# Design review: a nanobody against HPPK

The starting design is a nanobody set against a helix and neighboring loops of 2-amino-4-hydroxy-6-hydroxymethyldihydropteridine pyrophosphokinase (HPPK), an enzyme of folate synthesis. Every structure and binding verdict here is computed, not measured.

Target: MNRVWLAVGSNLAAPLLQVQAALDALAKLPQTRLVATSSFWRTPPYGPADQPDYLNAAVALDSELTPEALLNHTQRIELEQGRVRKDHRWGPRTLDLDIMLFGNQTLNTPRLIVPHYDIHNRAFMLVPLLEIAPDITFPDGRRASDMLARLDSGAIQPW

Starting design: QVQLQESGGGLVQPGGSLRLSCAASGSTFGIGDMGWYRQAPGKQRELVAAIDEDGDANYADSVKGRFTISRDNAKNTVYLQMNSLKPEDTAVYYCTAIHIRIGERYWGQGTQVTVSS

Predicted complex (target, then binder):
Amino acid sequence: MNRVWLAVGSNLAAPLLQVQAALDALAKLPQTRLVATSSFWRTPPYGPADQPDYLNAAVALDSELTPEALLNHTQRIELEQGRVRKDHRWGPRTLDLDIMLFGNQTLNTPRLIVPHYDIHNRAFMLVPLLEIAPDITFPDGRRASDMLARLDSGAIQPW
Amino acid sequence: QVQLQESGGGLVQPGGSLRLSCAASGSTFGIGDMGWYRQAPGKQRELVAAIDEDGDANYADSVKGRFTISRDNAKNTVYLQMNSLKPEDTAVYYCTAIHIRIGERYWGQGTQVTVSS
């Protein structure tokens, strides 16, 4: 049984219900329990203002799945629920389910890098994560709170 | 608390149309997205359509082009126009809404839609 931390992000239309549908699907995964969900956070798109704001959250699971088996499921959920759409007002929209941490494991395979390869630069992952795991440390001893302290998180607001 | 009340279900022939309505009442301040799930006998509940406060909508592939979701924010009411109905659309349709800040999700009691010849 491993504690898993997922980042959830979406700029789909009706993102609250879309993210909740993804959480429902995660809760139904084999050998897996949904343990905690952060609040929903609003992150402006970086770059051009032609994208909608992102909804971001963090989720804690307890799972007996292997990291690749879990990735197969998260990728399936992304495809089934988060179809990429071209909208005449907005660019492509997406639902993202990213594995941030998988127990204390360190993985670097062609399919999967754990801890997430870029999390130390992503306030939109760290803010929701620290809401539900304020003291979390990475396998290499780094603290998520220290990572966030070096970033500008001022644009991240409650949804 | 928020209460959701569906209406508009019924029996219809293949190719027919129905319009579902769902009114929210109670402590409706802060309701964000509204939408419709359905559950056929022996199947898991699935999201059919969802609409946000700005009126932007998403649809399941199985209903795209046939169903249209809309909302009237002043009445806290969401609608599902269901055209070109098929026997596969037979299900209990549940209205849902989610609070924009706390993420609490509310459910109606459901309304039966039956499509049969």

Numbering is sequential along each chain, without an antibody scheme. The nanobody's three binding loops, CDR1 to CDR3, gather around target residues Ala13 to Leu17, with further contacts along the helix as far as Lys28 and at Arg83, Arg89 and Pro158. Each design makes one replacement in the incumbent, the best design so far, and is compared with it.

## 1. Arginine 105 to leucine

Replacing CDR3 arginine 105 with leucine sends computed binding down. The arginine lies against target Gln20 and forms a salt bridge with Asp24. Leucine cannot pair with that acid, which may be why the model finds no reliable pose.

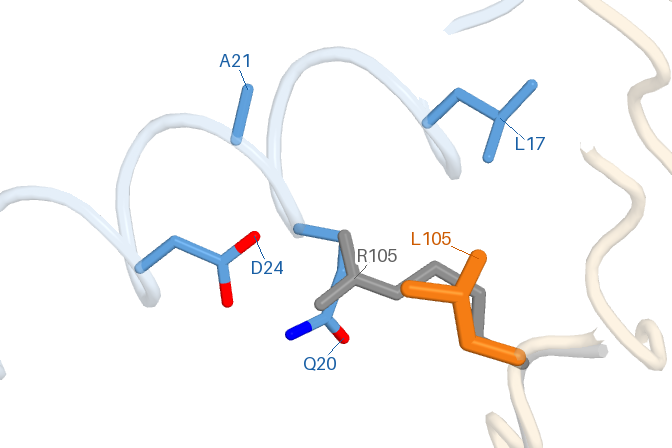
Arginine 105 to leucine near target Leu17, Gln20, Ala21 and Asp24, with the old side chain gray, the new one orange and target residues blue. In every panel, a dashed line is a polar contact in that particular model; the text counts only contacts that most of the models share.

## 2. Isoleucine 98 to glutamate

Computed binding falls when CDR3 isoleucine 98 becomes glutamate. Isoleucine rests on target Leu16 and Leu17, whereas the variant has no dependable placement. Burying a charge against two leucines is probably costly.

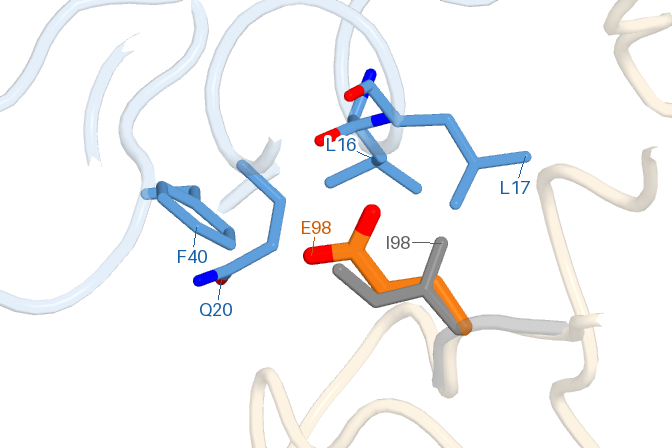
Isoleucine 98 to glutamate, overlaid on the earlier pose, with target Leu16, Leu17, Gln20 and Phe40.

## 3. Aspartate 33 to tyrosine

Changing aspartate 33 to tyrosine in CDR1 lowers computed binding. The aspartate nestles against target Ala14, Leu16 and Leu17 and hydrogen bonds to the backbone of both leucines. Tyrosine leaves the docking uncertain, plausibly because it cannot reproduce those short-range bonds.

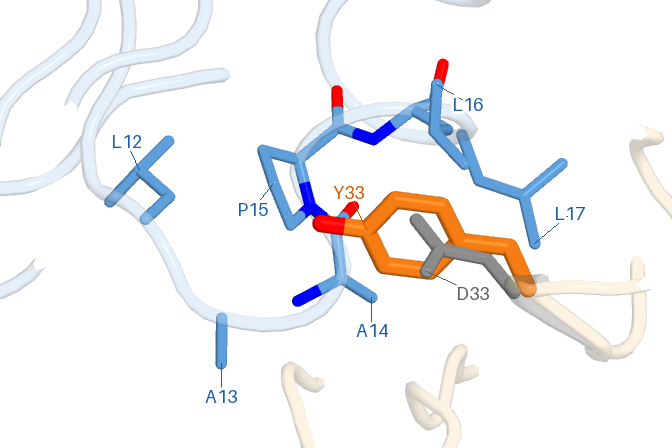
Aspartate 33 to tyrosine, superimposed on the earlier pose, with target residues Leu12 through Leu17.

## 4. Arginine 101 to aspartate

With CDR3 arginine 101 changed to aspartate, computed binding goes down. The arginine leans on target Pro158, and the variant cannot be placed with confidence. That contact alone does not explain the loss, though the charge reversal may contribute.

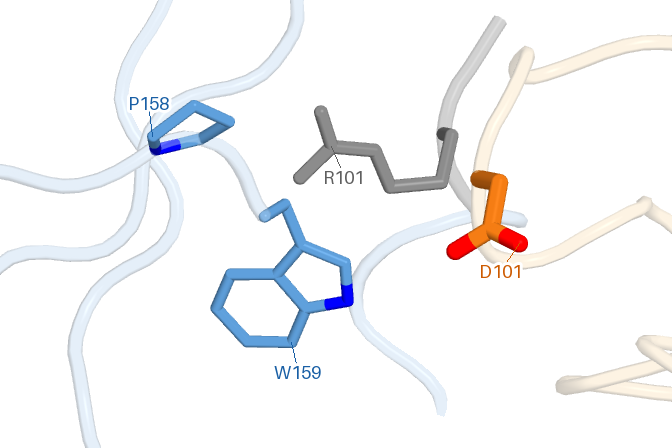
Arginine 101 to aspartate beside target Pro158 and Trp159.

## 5. Tyrosine 59 to tryptophan

Replacing tyrosine 59 with tryptophan in CDR2 leaves computed binding about level. Tyrosine only grazes target Arg85. The tryptophan variant gains a backbone hydrogen bond to target Arg83, but binder Asp61 no longer nestles against that arginine. The changes may cancel, and the incumbent stays.

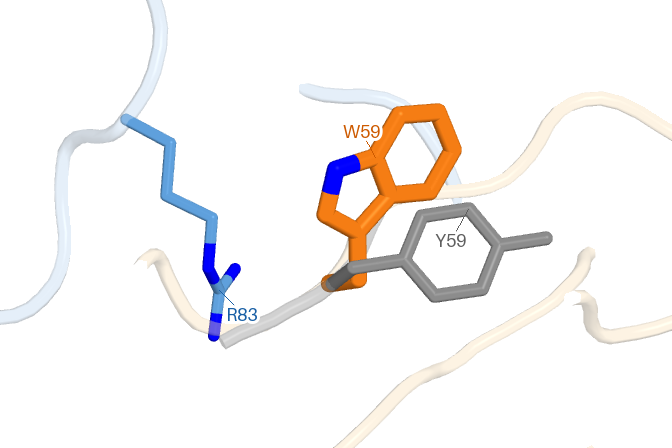
Tyrosine 59 to tryptophan beside target Arg83.

## 6. Arginine 105 to aspartate

CDR3 arginine 105 to aspartate takes computed binding down. An acid replaces the salt-bridge partner of target Asp24, and no trustworthy pose emerges. Since leucine also loses here, the missing positive charge and reach are a likelier common cause than repulsion alone.

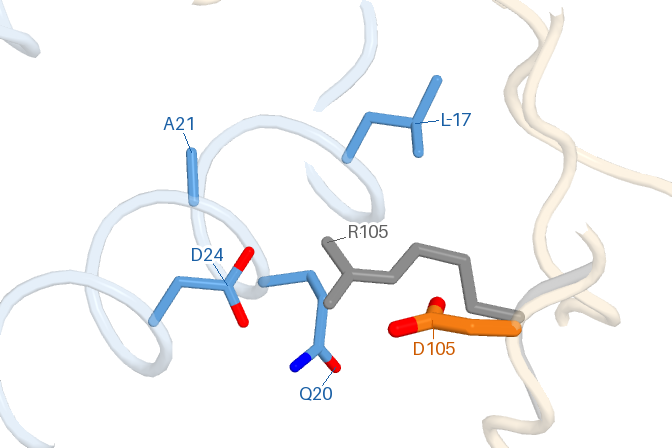
Arginine 105 to aspartate, overlaid on the earlier pose, with target Leu17, Gln20, Ala21 and Asp24.

## 7. Aspartate 33 to leucine

Computed binding declines when CDR1 aspartate 33 becomes leucine, and the pose is unresolved. Leucine might seem suited to target Leu16 and Leu17, but its side chain cannot hydrogen bond to their backbone. Together with the tyrosine result, this suggests that the position needs a compact acceptor.

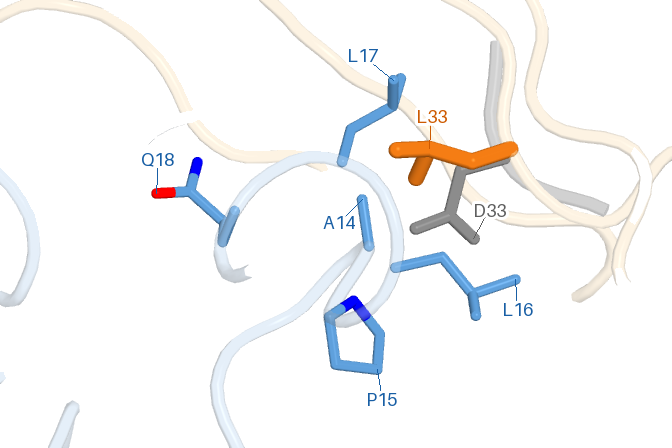
Aspartate 33 to leucine, superimposed on the earlier pose, with target residues Ala14 through Gln18.

## 8. Aspartate 56 to glycine

Changing aspartate 56 to glycine in CDR2 sends computed binding up. Aspartate sits against target Ala13 and forms a salt bridge with Arg89, while glycine merely brushes Ala13 and Ala14. The contacts do not explain the gain; glycine's flexibility may let the loop settle more easily. Gly56 is carried forward.

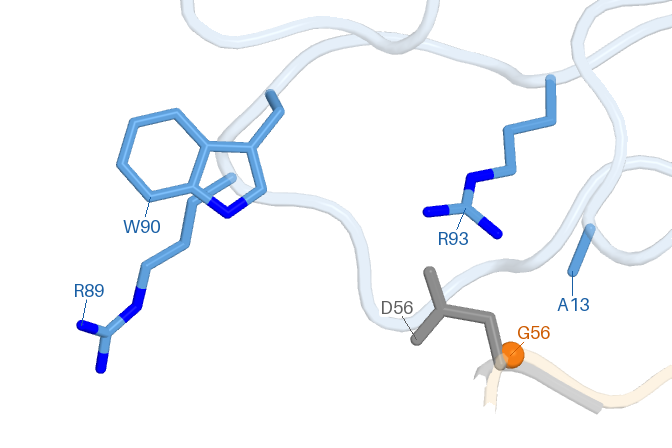
Aspartate 56 to glycine with target Ala13, Arg89, Trp90 and Arg93.

## 9. Glycine 56 to tyrosine

Computed binding drops when CDR2 glycine 56 becomes tyrosine. Glycine's light contact with target Ala13 and Ala14 gives way to equally light contact with Ala13 and Trp90. The ring appears to gain little packing in exchange for the lost flexibility.

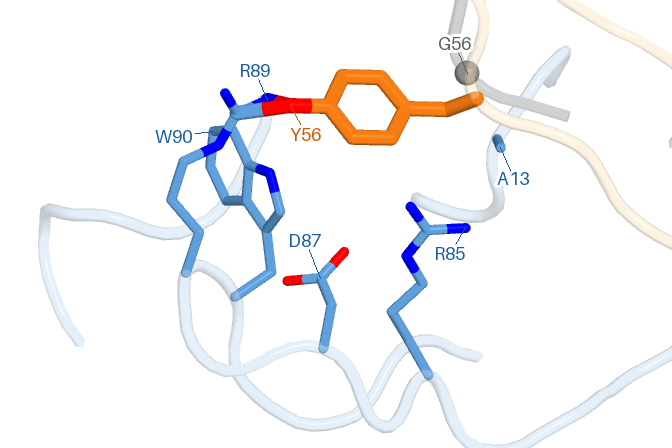
Glycine 56 to tyrosine with target Ala13, Arg85, Asp87, Arg89 and Trp90.

## 10. Isoleucine 51 to leucine

Replacing CDR2 isoleucine 51 with leucine brings computed binding down. Both residues just skim target Ala14, so the contacts offer no explanation. The different branching may alter how the nanobody supports this loop.

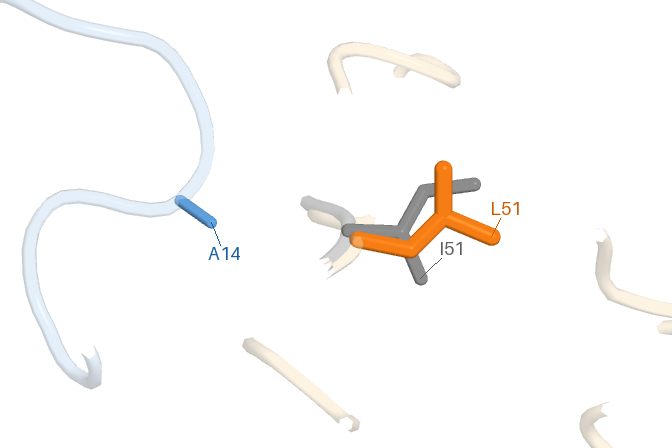
Isoleucine 51 to leucine near target Ala14.

## 11. Glycine 35 to tryptophan

When CDR1 glycine 35 becomes tryptophan, computed binding goes down sharply. Glycine lies just within reach of target Leu17, and tryptophan yields no credible complex. The large ring probably fills space that Leu17 needs.

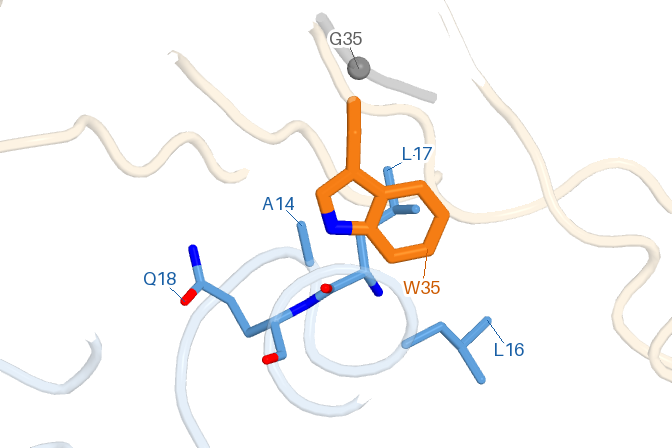
Glycine 35 to tryptophan, overlaid on the earlier pose, with target Ala14, Leu16, Leu17 and Gln18.

## 12. Isoleucine 98 to valine

CDR3 isoleucine 98 to valine leaves computed binding essentially unchanged. Valine keeps the contacts with target Leu16 and Leu17 and adds Gln20, to which binder Gly103 also gains a backbone hydrogen bond. A slightly smaller branched hydrophobe seems to serve equally well, and the incumbent keeps Ile98.

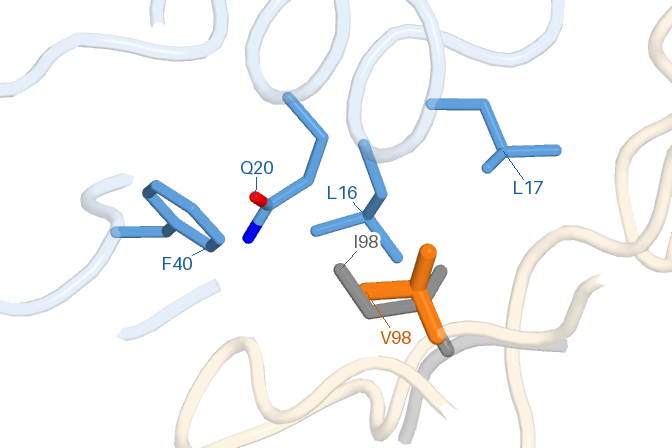
Isoleucine 98 to valine with target Leu16, Leu17, Gln20 and Phe40.

## 13. Glycine 56 to leucine

Changing glycine 56 to leucine in CDR2 drives computed binding far down. Where glycine lightly meets target Ala13 and Ala14, leucine leaves the whole placement in doubt. Glycine outranks aspartate, tyrosine and leucine, suggesting a need for backbone freedom. Size alone cannot be the reason, since the larger tyrosine costs less.

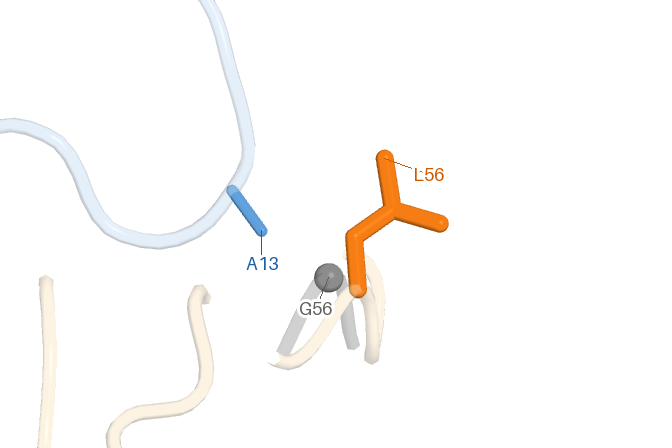
Glycine 56 to leucine near target Ala13.

## 14. Alanine 57 to leucine

Computed binding falls steeply with CDR2 alanine 57 changed to leucine. Alanine makes only glancing contact with target Ala13, and the variant has no settled pose. Extra bulk may displace the loop, including neighboring binder Asn58, which hydrogen bonds to that target residue's backbone.

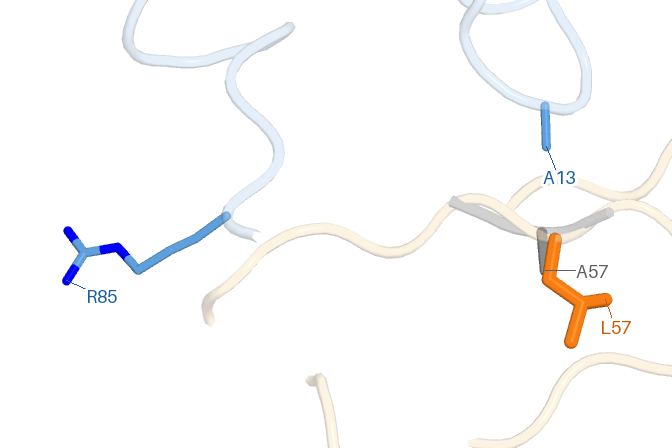
Alanine 57 to leucine with target Ala13 and Arg85.

## 15. Isoleucine 100 to alanine

Replacing CDR3 isoleucine 100 with alanine raises computed binding. In the incumbent, isoleucine presses against target Leu16 and Trp159, which alanine scarcely reaches. Less contact does not itself explain a gain, but the larger side chain may crowd the loop. Ala100 joins Gly56 in the incumbent.

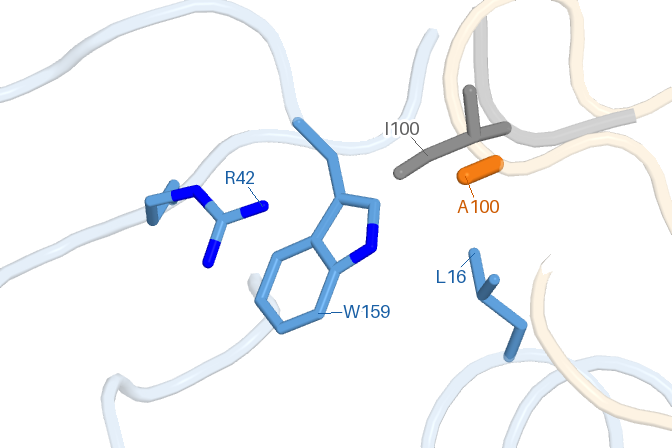
Isoleucine 100 to alanine with target Leu16, Arg42 and Trp159.

## 16. Glycine 103 to histidine

With CDR3 glycine 103 changed to histidine, computed binding goes up. Glycine hardly reaches target Phe40, whereas histidine lies against Leu16, Phe40 and Trp159. Its ring plausibly suits this hydrophobic, aromatic patch. Elsewhere, binder Asn58 gains contact with target Leu12, and binder Asp33 loses its packing against Leu16. His103 is carried forward.

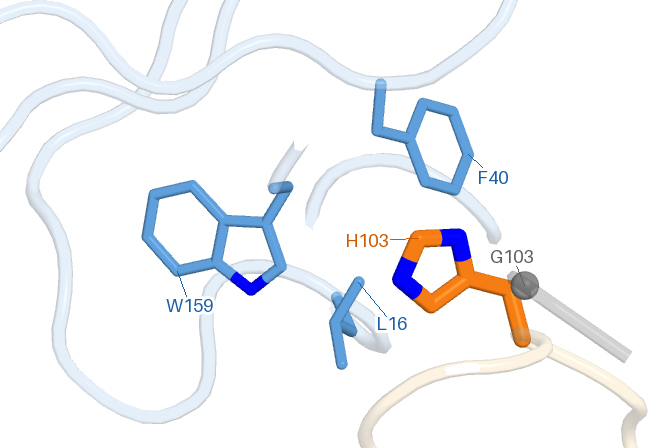
Glycine 103 to histidine with target Leu16, Phe40 and Trp159.

## 17. Isoleucine 98 to phenylalanine

CDR3 isoleucine 98 to phenylalanine sends computed binding a long way down. Isoleucine's fit against target Leu16 and Leu17 gives way to an indeterminate pose. With valine tolerated and glutamate disfavored, the site appears to need both nonpolar character and modest size.

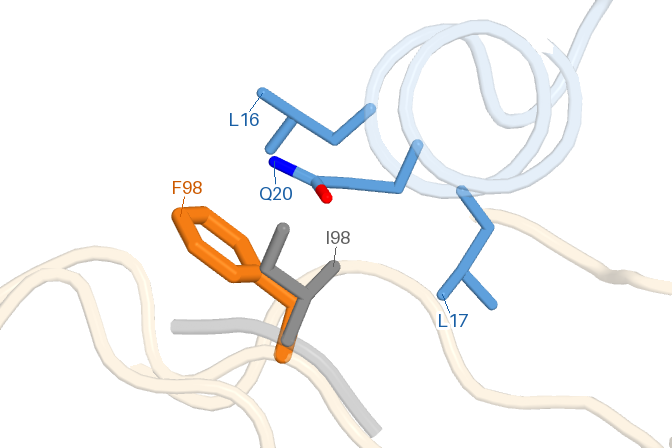
Isoleucine 98 to phenylalanine, superimposed on the earlier pose, with target Leu16, Leu17 and Gln20.

## The final design

The best design is design 16, carrying Gly56, Ala100 and His103. Its computed binding is far above that of the start, and its interface is predicted with confidence.

Final design: QVQLQESGGGLVQPGGSLRLSCAASGSTFGIGDMGWYRQAPGKQRELVAAIDEDGGANYADSVKGRFTISRDNAKNTVYLQMNSLKPEDTAVYYCTAIHARIHERYWGQGTQVTVSS

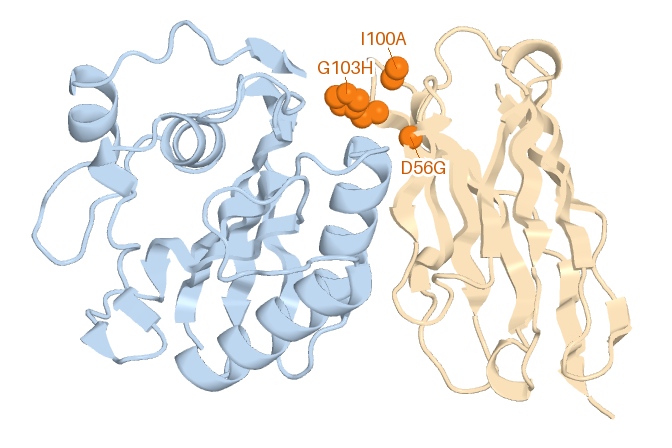
The whole final complex, with the target pale blue, the binder pale orange and the side chains that differ from the start as orange spheres.

## What this target wants

The predictions favor a close fit around target Leu16 and Leu17. Binder Ala50, Thr96 and Ile98 enclose Leu17, and position 98 prefers a compact branched hydrophobe, isoleucine or valine. A ring at binder position 103, here histidine introduced after Ala100, covers target Leu16, Phe40 and Trp159.

Polar contacts appear to hold this fit in register. Binder Asp33 bonds to the backbone of target Leu16 and Leu17, and binder Arg105 pairs with target Asp24; every replacement tried at either position lowers computed binding. Binder Asp52 and Asn58 bond to the backbone of target Ala14 and Ala13, respectively. From the nanobody framework, Tyr37 bonds to target Asp24, Leu47 meets Gln18 and Ala21, and Gln44 meets Lys28. These last five binder positions remain untested.

Elsewhere on the binder, the predictions favor small residues: glycine at 35 and 56, and alanine at 57 and 100. They argue against added bulk at those positions, an acid or aromatic ring at 98, aspartate at 101 and leucine at 51. The salt bridge to target Arg89 appears dispensable.